An aspartate in the substrate cleft of dihydrofolate reductase marks the site addressed here by an 80-residue helical minibinder. All structures and outcomes are computed, not measured, with each effect obtained by comparing predicted complexes.

Target sequence: MKVSIIVSITADGFIAQSVGQSSLKWTSKEDTKFFVEYTKKVGVLIMGSATFETINRPLPDRKIIVLTRSKKYDQFDSDQVVAEGREIKEVLQELEASGQKEVAITGGTSVYTQFMKEKLVDELYLTIEPIVFGSGLKLFNESLYQKLELVEIIDLSEQTKVLHYKIIQ

Starting design: SEEELEKIEEEIMDIAEEKTKKLLKEGKLSEEEARKINSEAMKQIEKNIPKEEQELVMLKVFRIIDNGLEIQIEIEKLQQ

A model of the two together, with the target as the first chain:
């Protein structure tokens, strides 16, 4: 089963500005369209509860697995949104055994970092927006070293590209 | 018109951004508050945005709110 991180970053590697800065809507519409198209192709998303609470609804043609030990999502069909409190490796093992081919990790920072630390990520889809923050919230919140192989560059527009990497073990 | 639709979309996103930034500056942005901002935006999207465009606008709004909430979470982590 292929596990991919999908995320948008600035040219200098940030996912958010510092608190004193004023922009929360810096990602392009082309990137949002790519997110919709790619996640519909994958069909299963894994995210933290904080990230899901900002959506708080099913996404069409996608199943959302919300990593949480405290929250319940019984108001949604289990084919749409399910709470998961088990260890990540057990969840991935169950998905693979059920015939799932791919999953997308969609945030936030702690979830991205945990999957990378546990060596559970096969691929990265990094949208690079033509913006520099200089400081702010990094994509990963812990020290990491991971070699990557560039597989392709996806042109979303003249100014916004997706770098598609494989993780080299 | 297409231009009028873009203005409505931008207005919905600007309101979500303003509310999110206000709570973030006050240190009051939470999962519950993020959910409330999203719910309010969804009502405007359902009312004013054509059905075929609603998912894209919804996800643009989600990214704004989630961007703010990630900042708040990181601040709270550093204060521990």
């Amino acid at each position: 089963m292929k596990v991919s991180i999908i995320v948008s970053i600035t040219a200098d590697g940030f996912i958010a500005q510092s608190v004193g800065q004023s922009s929360l809507k810096w990602t392009s519409k082309e990137d949002t369209k790519f997110f919709v198209e790619y996640t519909k192709k994958v069909g299963v998303l894994i995210m933290g509860s904080a990230t899901f609470e900002t959506i708080n609804r099913p996404l069409p043609d996608r199943k959302i697995i919300v990593l949480t030990r405290s929250k319940k999502y019984d108001q949604f069909d289990s084919d749409q949104v399910v709470a998961e409190g088990r260890e990540i490796k057990e969840v991935l093992q169950e998905l693979e055994a059920s015939g799932q081919k791919e999953v997308a990790i969609t945030g936030g920072t702690s979830v991205y970092t945990q999957f990378m630390k546990e060596k559970l990520v096969d691929e990265l889809y990094l949208t690079i927006e033509p913006i520099v923050f200089g400081s702010g919230l990094k994509l990963f919140n812990e020290s990491l070293y991971q070699k990557l192989e560039l597989v392709e560059i996806i042109d979303l527009s003249e100014q916004t590209k997706v770098l598609h990497y494989k993780i080299i073990q | 018109s297409e231009e009028e639709l873009e203005k409505i979309e931008e207005e919905i996103m600007d309101i979500a951004e303003e509310k999110t930034k206000k709570l973030l500056k006050e240190g009051k942005l939470s999962e519950e508050e993020a959910r409330k901002i999203n719910s309010e935006a969804m009502k405007q999207i359902e009312k004013n945005i054509p059905k075929e465009e609603q998912e894209l606008v919804m996800l643009k709004v989600f990214r704004i709110i989630d961007n703010g909430l990630e900042i708040q979470i990181e601040i709270e982590k550093l204060q521990q």

Helix 3 of the binder runs along the site, where its R63 pairs with that aspartate, target D31, while helices 1 and 2 meet the flanks. Every substitution is in the binder, and each mutant is built on and compared with the running best, initially the starting design.

The first mutant combines N38→Q, K51→E and L59→M. N38 lies against target T54 and hydrogen-bonds to the backbone of target I55, K51 has no steady partner, and binder L59 rests on target F35. The set is predicted to be strongly deleterious. No reliable complex emerges, so the cause cannot be traced to one substitution.

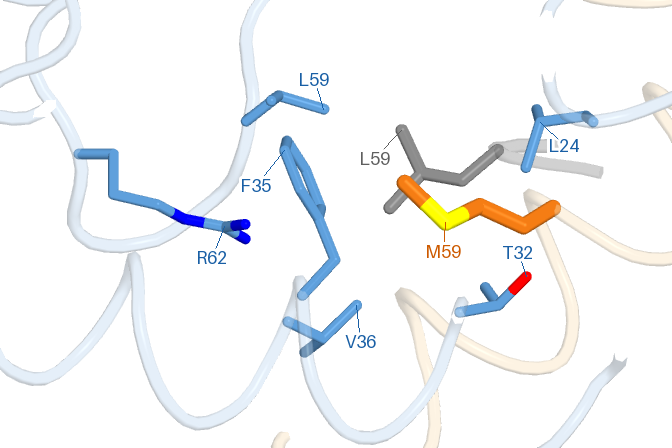
Binder L59→M near target T32, F35 and V36, with the old side chain gray, the new one orange and target residues blue. The close-ups each come from a single predicted structure, whose polar contacts are dashed; the text counts only contacts that most of the models share.

K21→Q, E55→N and I64→T alter two helices. K21 bonds to the backbone of target S22, E55 forms salt bridges with target K40 and R62, and I64 covers target L24 and K25. The calculation heavily disfavors this mutant and leaves its placement uncertain. Removing both a charge and a hydrophobic contact may be responsible.

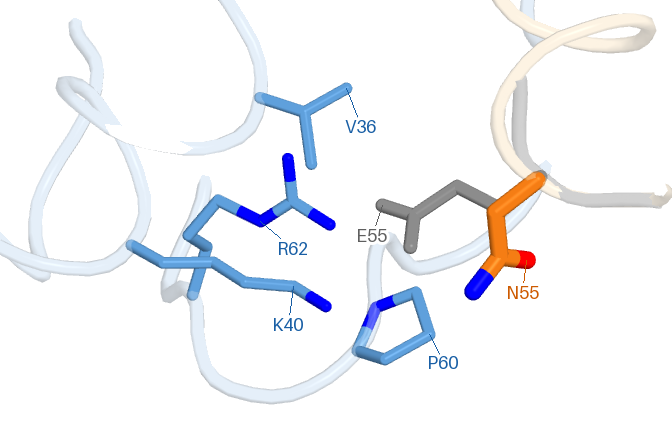
E55→N, laid onto the earlier pose, with target V36, K40, P60 and R62.

The next mutant carries E17→P, R63→L and N67→F. E17 hydrogen-bonds to the backbone of target L24, R63 engages target D31 and T32, and N67 bonds to the backbone of target I15. A much weaker binder is expected, with no dependable pose. Proline may distort helix 1, and leucine cannot balance the charge of target D31.

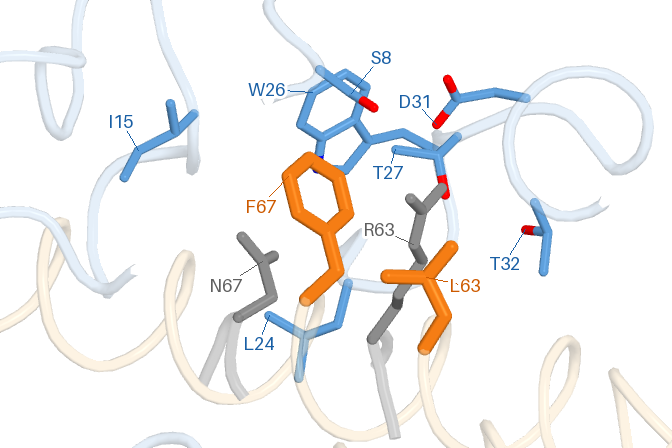
R63→L and N67→F, laid onto the earlier pose, with target I15, W26, D31 and T32.

R35→A, D66→P and N67→D replace a salt bridge partner of target E53 and hydrogen-bond partners of target T51 and I15, respectively. The combination is predicted to be severely deleterious, and the binder finds no settled position. A proline within helix 3 is a plausible cause, though it is not tested alone.

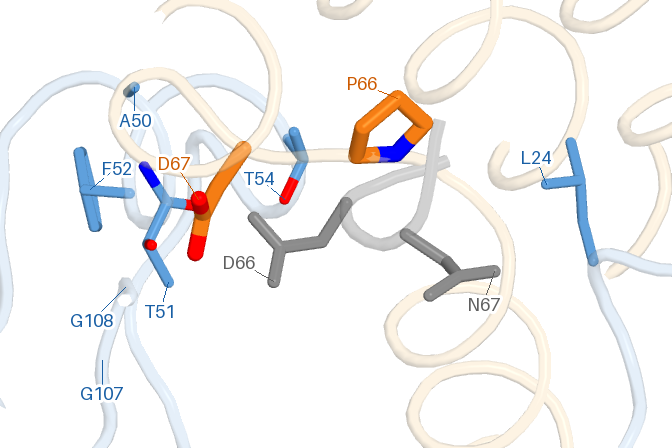
D66→P and N67→D, laid onto the earlier pose, with target L24, T51, T54 and G108.

In the mutant with R35→Y, E46→D and E70→A, the original residues pair with target E53, pair with target R57 and hydrogen-bond to target T109, respectively. It is disfavored by the calculation. Y35 gains a hydrogen bond to target N56, but both salt bridges and the bonds to T109 disappear, which probably outweighs that gain.

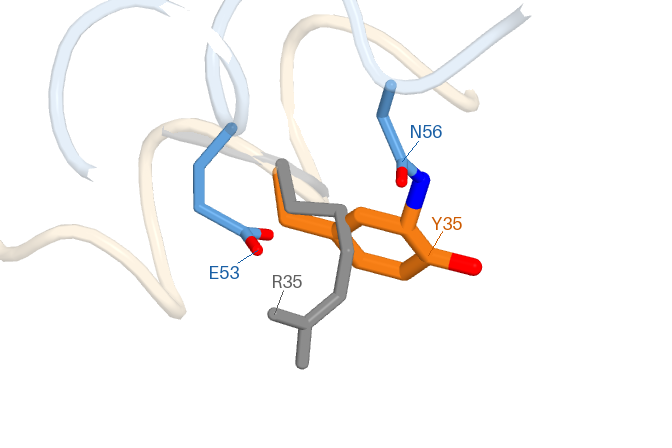
R35→Y with target E53 and N56.

E31→Q, E55→R and I73→T come next. E31 pairs with target K71, E55 with target K40 and R62, and I73 only grazes target A50. This mutant is expected to bind far more weakly, and its pose is unresolved. Arginine at position 55 would face like charges, a likely contributor.

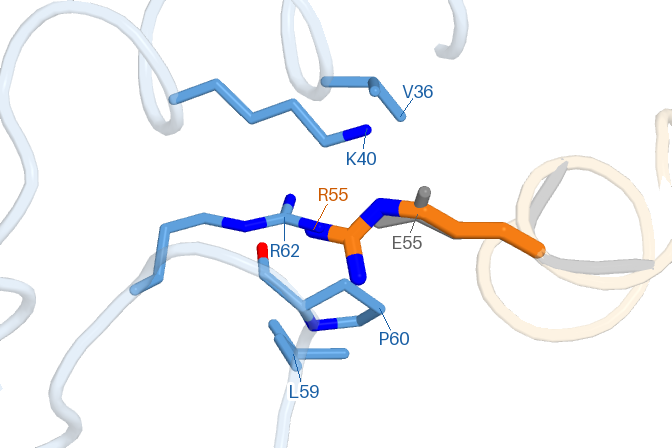
E55→R, laid onto the earlier pose, with target K40, P60 and R62.

G68→Y replaces a helix 3 glycine that scarcely reaches target L24. The substitution is predicted to be deleterious. The ring merely brushes target S22 and S23, while binder E17, T20 and K21 lose contacts with that loop, suggesting that the added bulk displaces helix 1.

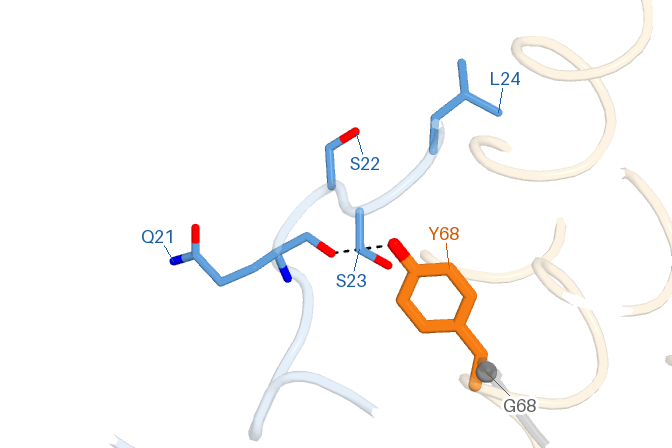
G68→Y with target S22, S23 and L24.

N38→F, in helix 2, exchanges the amide that bonds to the backbone of target I55 for an aromatic ring. The calculation favors it. F38 lies across target T54, I55 and R57, and binder M58 now reaches target I55. Broader nonpolar contact apparently more than repays the lost hydrogen bond. This mutant becomes the running best.

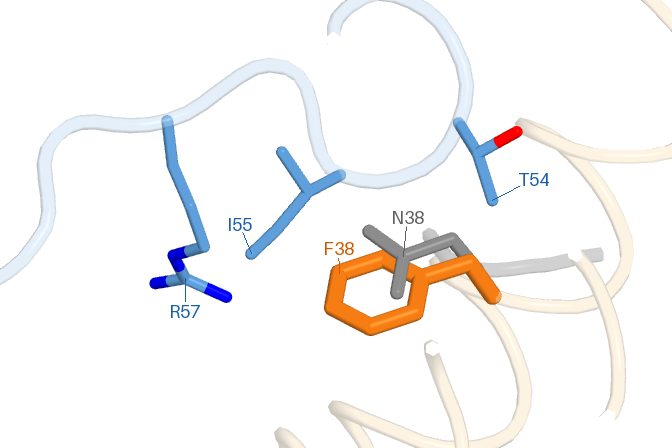
N38→F with target T54, I55 and R57.

A34→H, L69→M and I71→L change residues that skim target T54, touch target A50 and contact target A16 and V19, respectively. A weaker binder is expected. H34 adds little, M69 has no steady partner, and L71 trades target V19 for Q17. F38 also loses target T54, so the packing seems to loosen in several places.

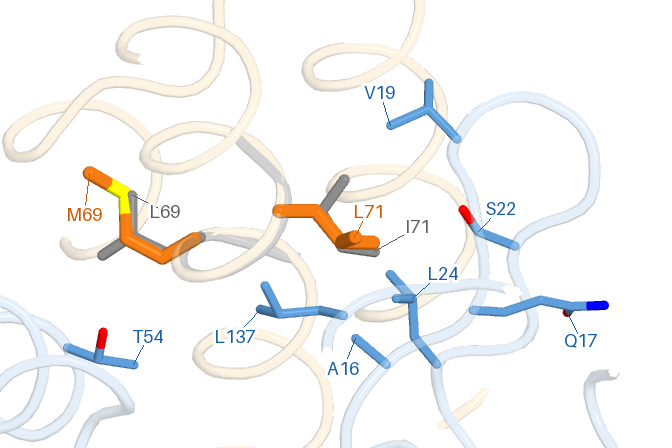
L69→M and I71→L with target A16, Q17, V19 and T54.

N67→R lengthens a helix 3 residue that hydrogen-bonds to target I15 and W26. The effect is predicted to be neutral. Arginine instead bonds to target T27 and the backbone of target L24 while lying against target W26, apparently an even exchange. The running best keeps N67.

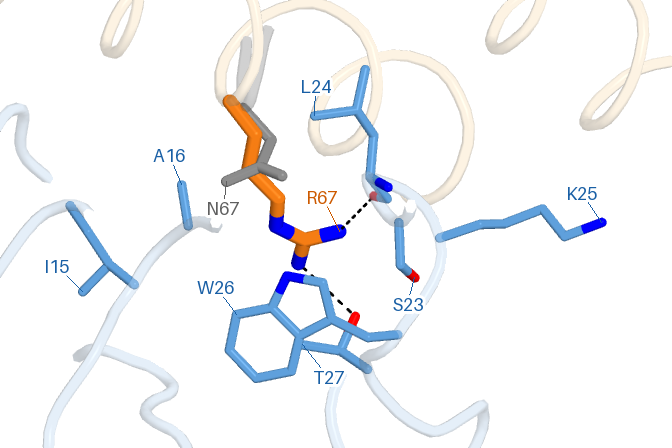
N67→R with target I15, L24, W26 and T27.

E31→H, E55→D and I75→L involve the partners of target K71, the target K40/R62 pair and target V19. The calculation disfavors this mutant. D55 keeps its salt bridges but no longer touches target V36, H31 loses the bridge to target K71, and L75 still meets target V19. Either loss could explain the decline.

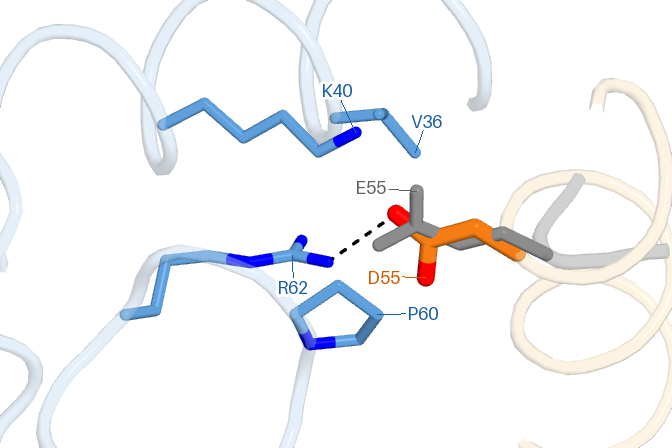
E55→D with target V36, K40, P60 and R62.

R63→Q, I71→Q and E74→T affect the salt bridge to target D31, the contact with target A16 and V19, and the contact with target L137. Together they are predicted to be deleterious. Q63 turns to target T27, Q71 bonds to the backbone of target Q17, and T74 stays on target L137. The new hydrogen bonds probably cannot replace the lost charge pair and hydrophobic packing.

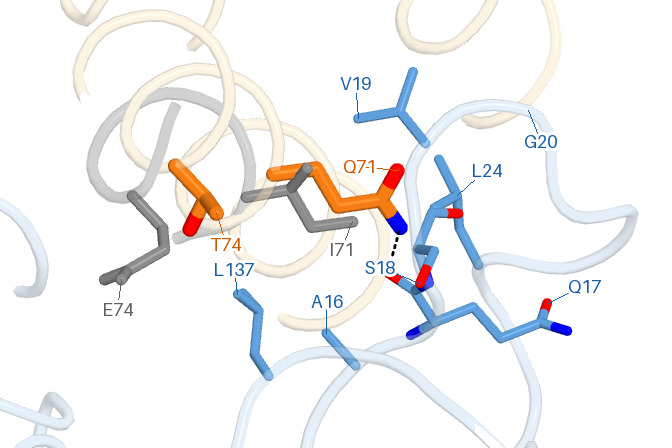
I71→Q and E74→T with target A16, Q17, V19 and L137.

E55→K, I64→V and I65→P all fall in helix 3, where the original residues meet target K40 and R62, target L24 and K25, and target T54, respectively. Far weaker binding is expected, and no trustworthy pose results. Charge repulsion and a proline-disrupted helix are both plausible reasons.

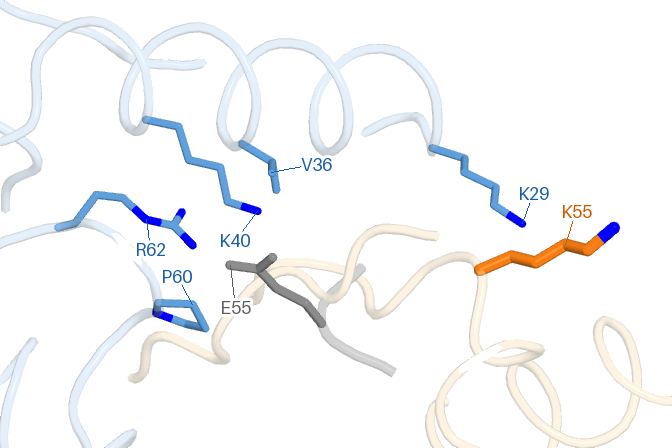
E55→K, laid onto the earlier pose, with target V36, K40 and R62.

Another mutant joins L59→I and K60→Q with N67→R. Binder L59 touches target F35, K60 touches target T32, and N67 bonds to target I15 and W26. The combination is predicted to be beneficial. I59 reaches target T32, F35, V36 and L59, Q60 stays on target T32, and R67 again engages target L24, W26 and T27. Since N67→R alone is neutral, the fuller packing of I59 is an attractive explanation, but it cannot be separated from Q60 or a joint effect. All three substitutions enter the running best.

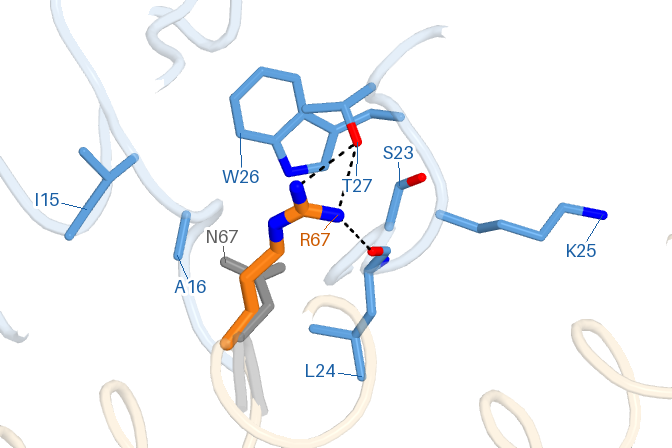
N67→R, in the triple mutant, with target L24, W26 and T27.

K77→H replaces a lysine near the end of helix 3 that hydrogen-bonds to target S110. The calculation shows no clear preference. H77 makes no steady contact, which suggests that this peripheral bond contributes little, and the substitution is not kept.

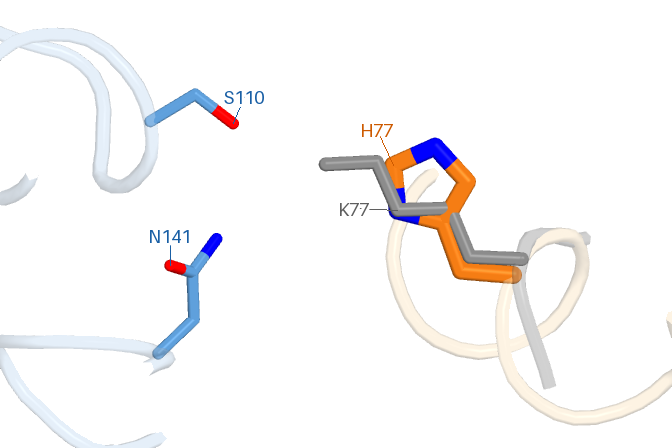
K77→H with target S110 and N141.

L24→D changes the binder's helix 1 leucine, which rests on target V19. This mutant is expected to be a weaker binder. Aspartate hardly reaches the valine, and a carboxylate is probably a poor match for that nonpolar surface.

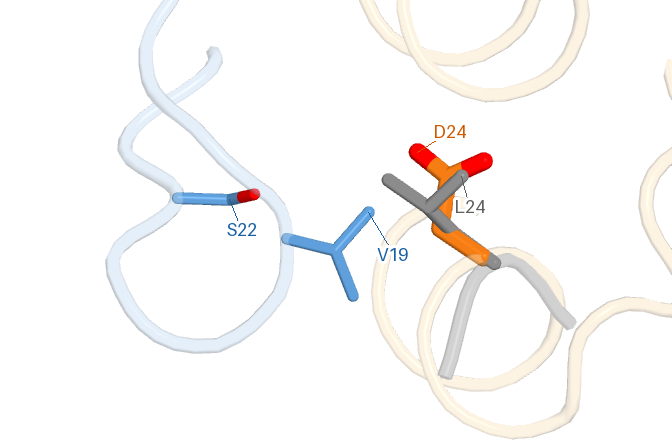
Binder L24→D with target V19 and S22.

M13→L alters a helix 1 residue lying along target K25. The substitution is predicted to be neutral. Leucine keeps the contact, so either nonpolar side chain seems adequate, and M13 is retained.

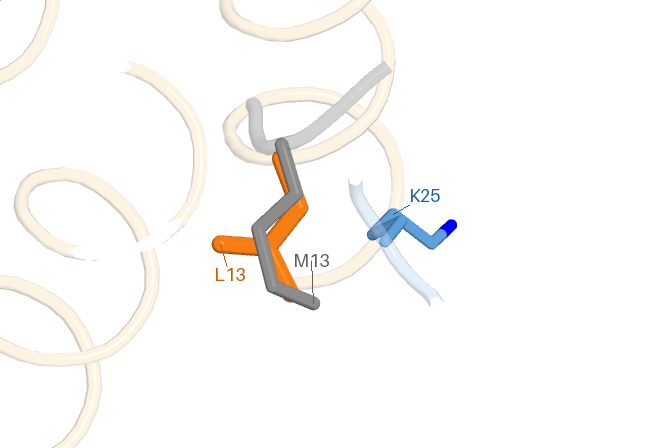
M13→L with target K25.

E46→R, L69→I and E74→Q change the partners of target R57, A50 and L137, respectively. The calculation strongly disfavors the mutant and cannot place it reliably. Setting an arginine against target R57 may be the main liability, although the other substitutions could contribute.

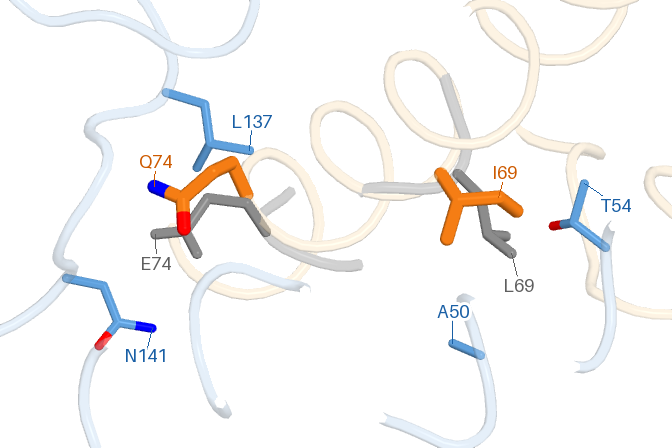
L69→I and E74→Q, laid onto the earlier pose, with target A50, T54 and L137.

The overall best design carries N38→F, L59→I, K60→Q and N67→R. Its interface is modelled with confidence, and it is predicted to bind far better than the starting design.

Final design: SEEELEKIEEEIMDIAEEKTKKLLKEGKLSEEEARKIFSEAMKQIEKNIPKEEQELVMIQVFRIIDRGLEIQIEIEKLQQ

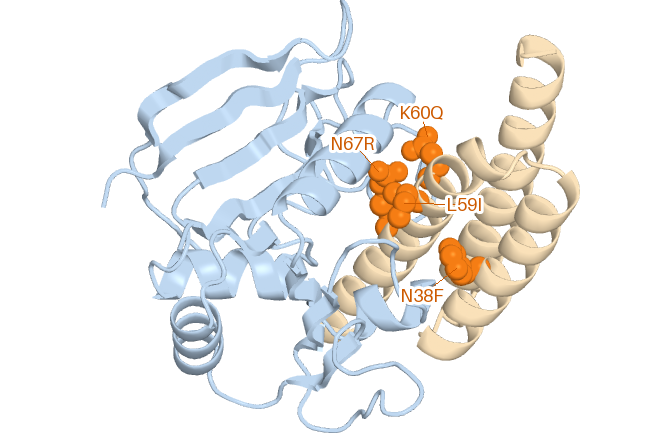
The final complex, with the target pale blue, the binder pale orange and side chains that differ from the start as orange spheres.

For this target, the predictions favor nonpolar packing supported by complementary charges. The clearest single-substitution evidence supports an aromatic ring at binder position 38, over target T54, I55 and R57, a hydrophobic residue at 24, against target V19, and glycine over a bulky ring at 68. Isoleucine at 59, beside target F35 and V36, is favored in the company of Q60 and R67. Position 67 accepts asparagine or arginine, and positions 13 and 77 tolerate the changes tried.

Less directly, the combined mutants favor keeping binder R63 against target D31, E55 against target K40 and R62, E46 against target R57, R35 against target E53, E31 against target K71 and E70 at target T109, along with the packing of binder I64, L69 and I71. The calculations argue against prolines within the helices and against positive charges facing the target's basic residues.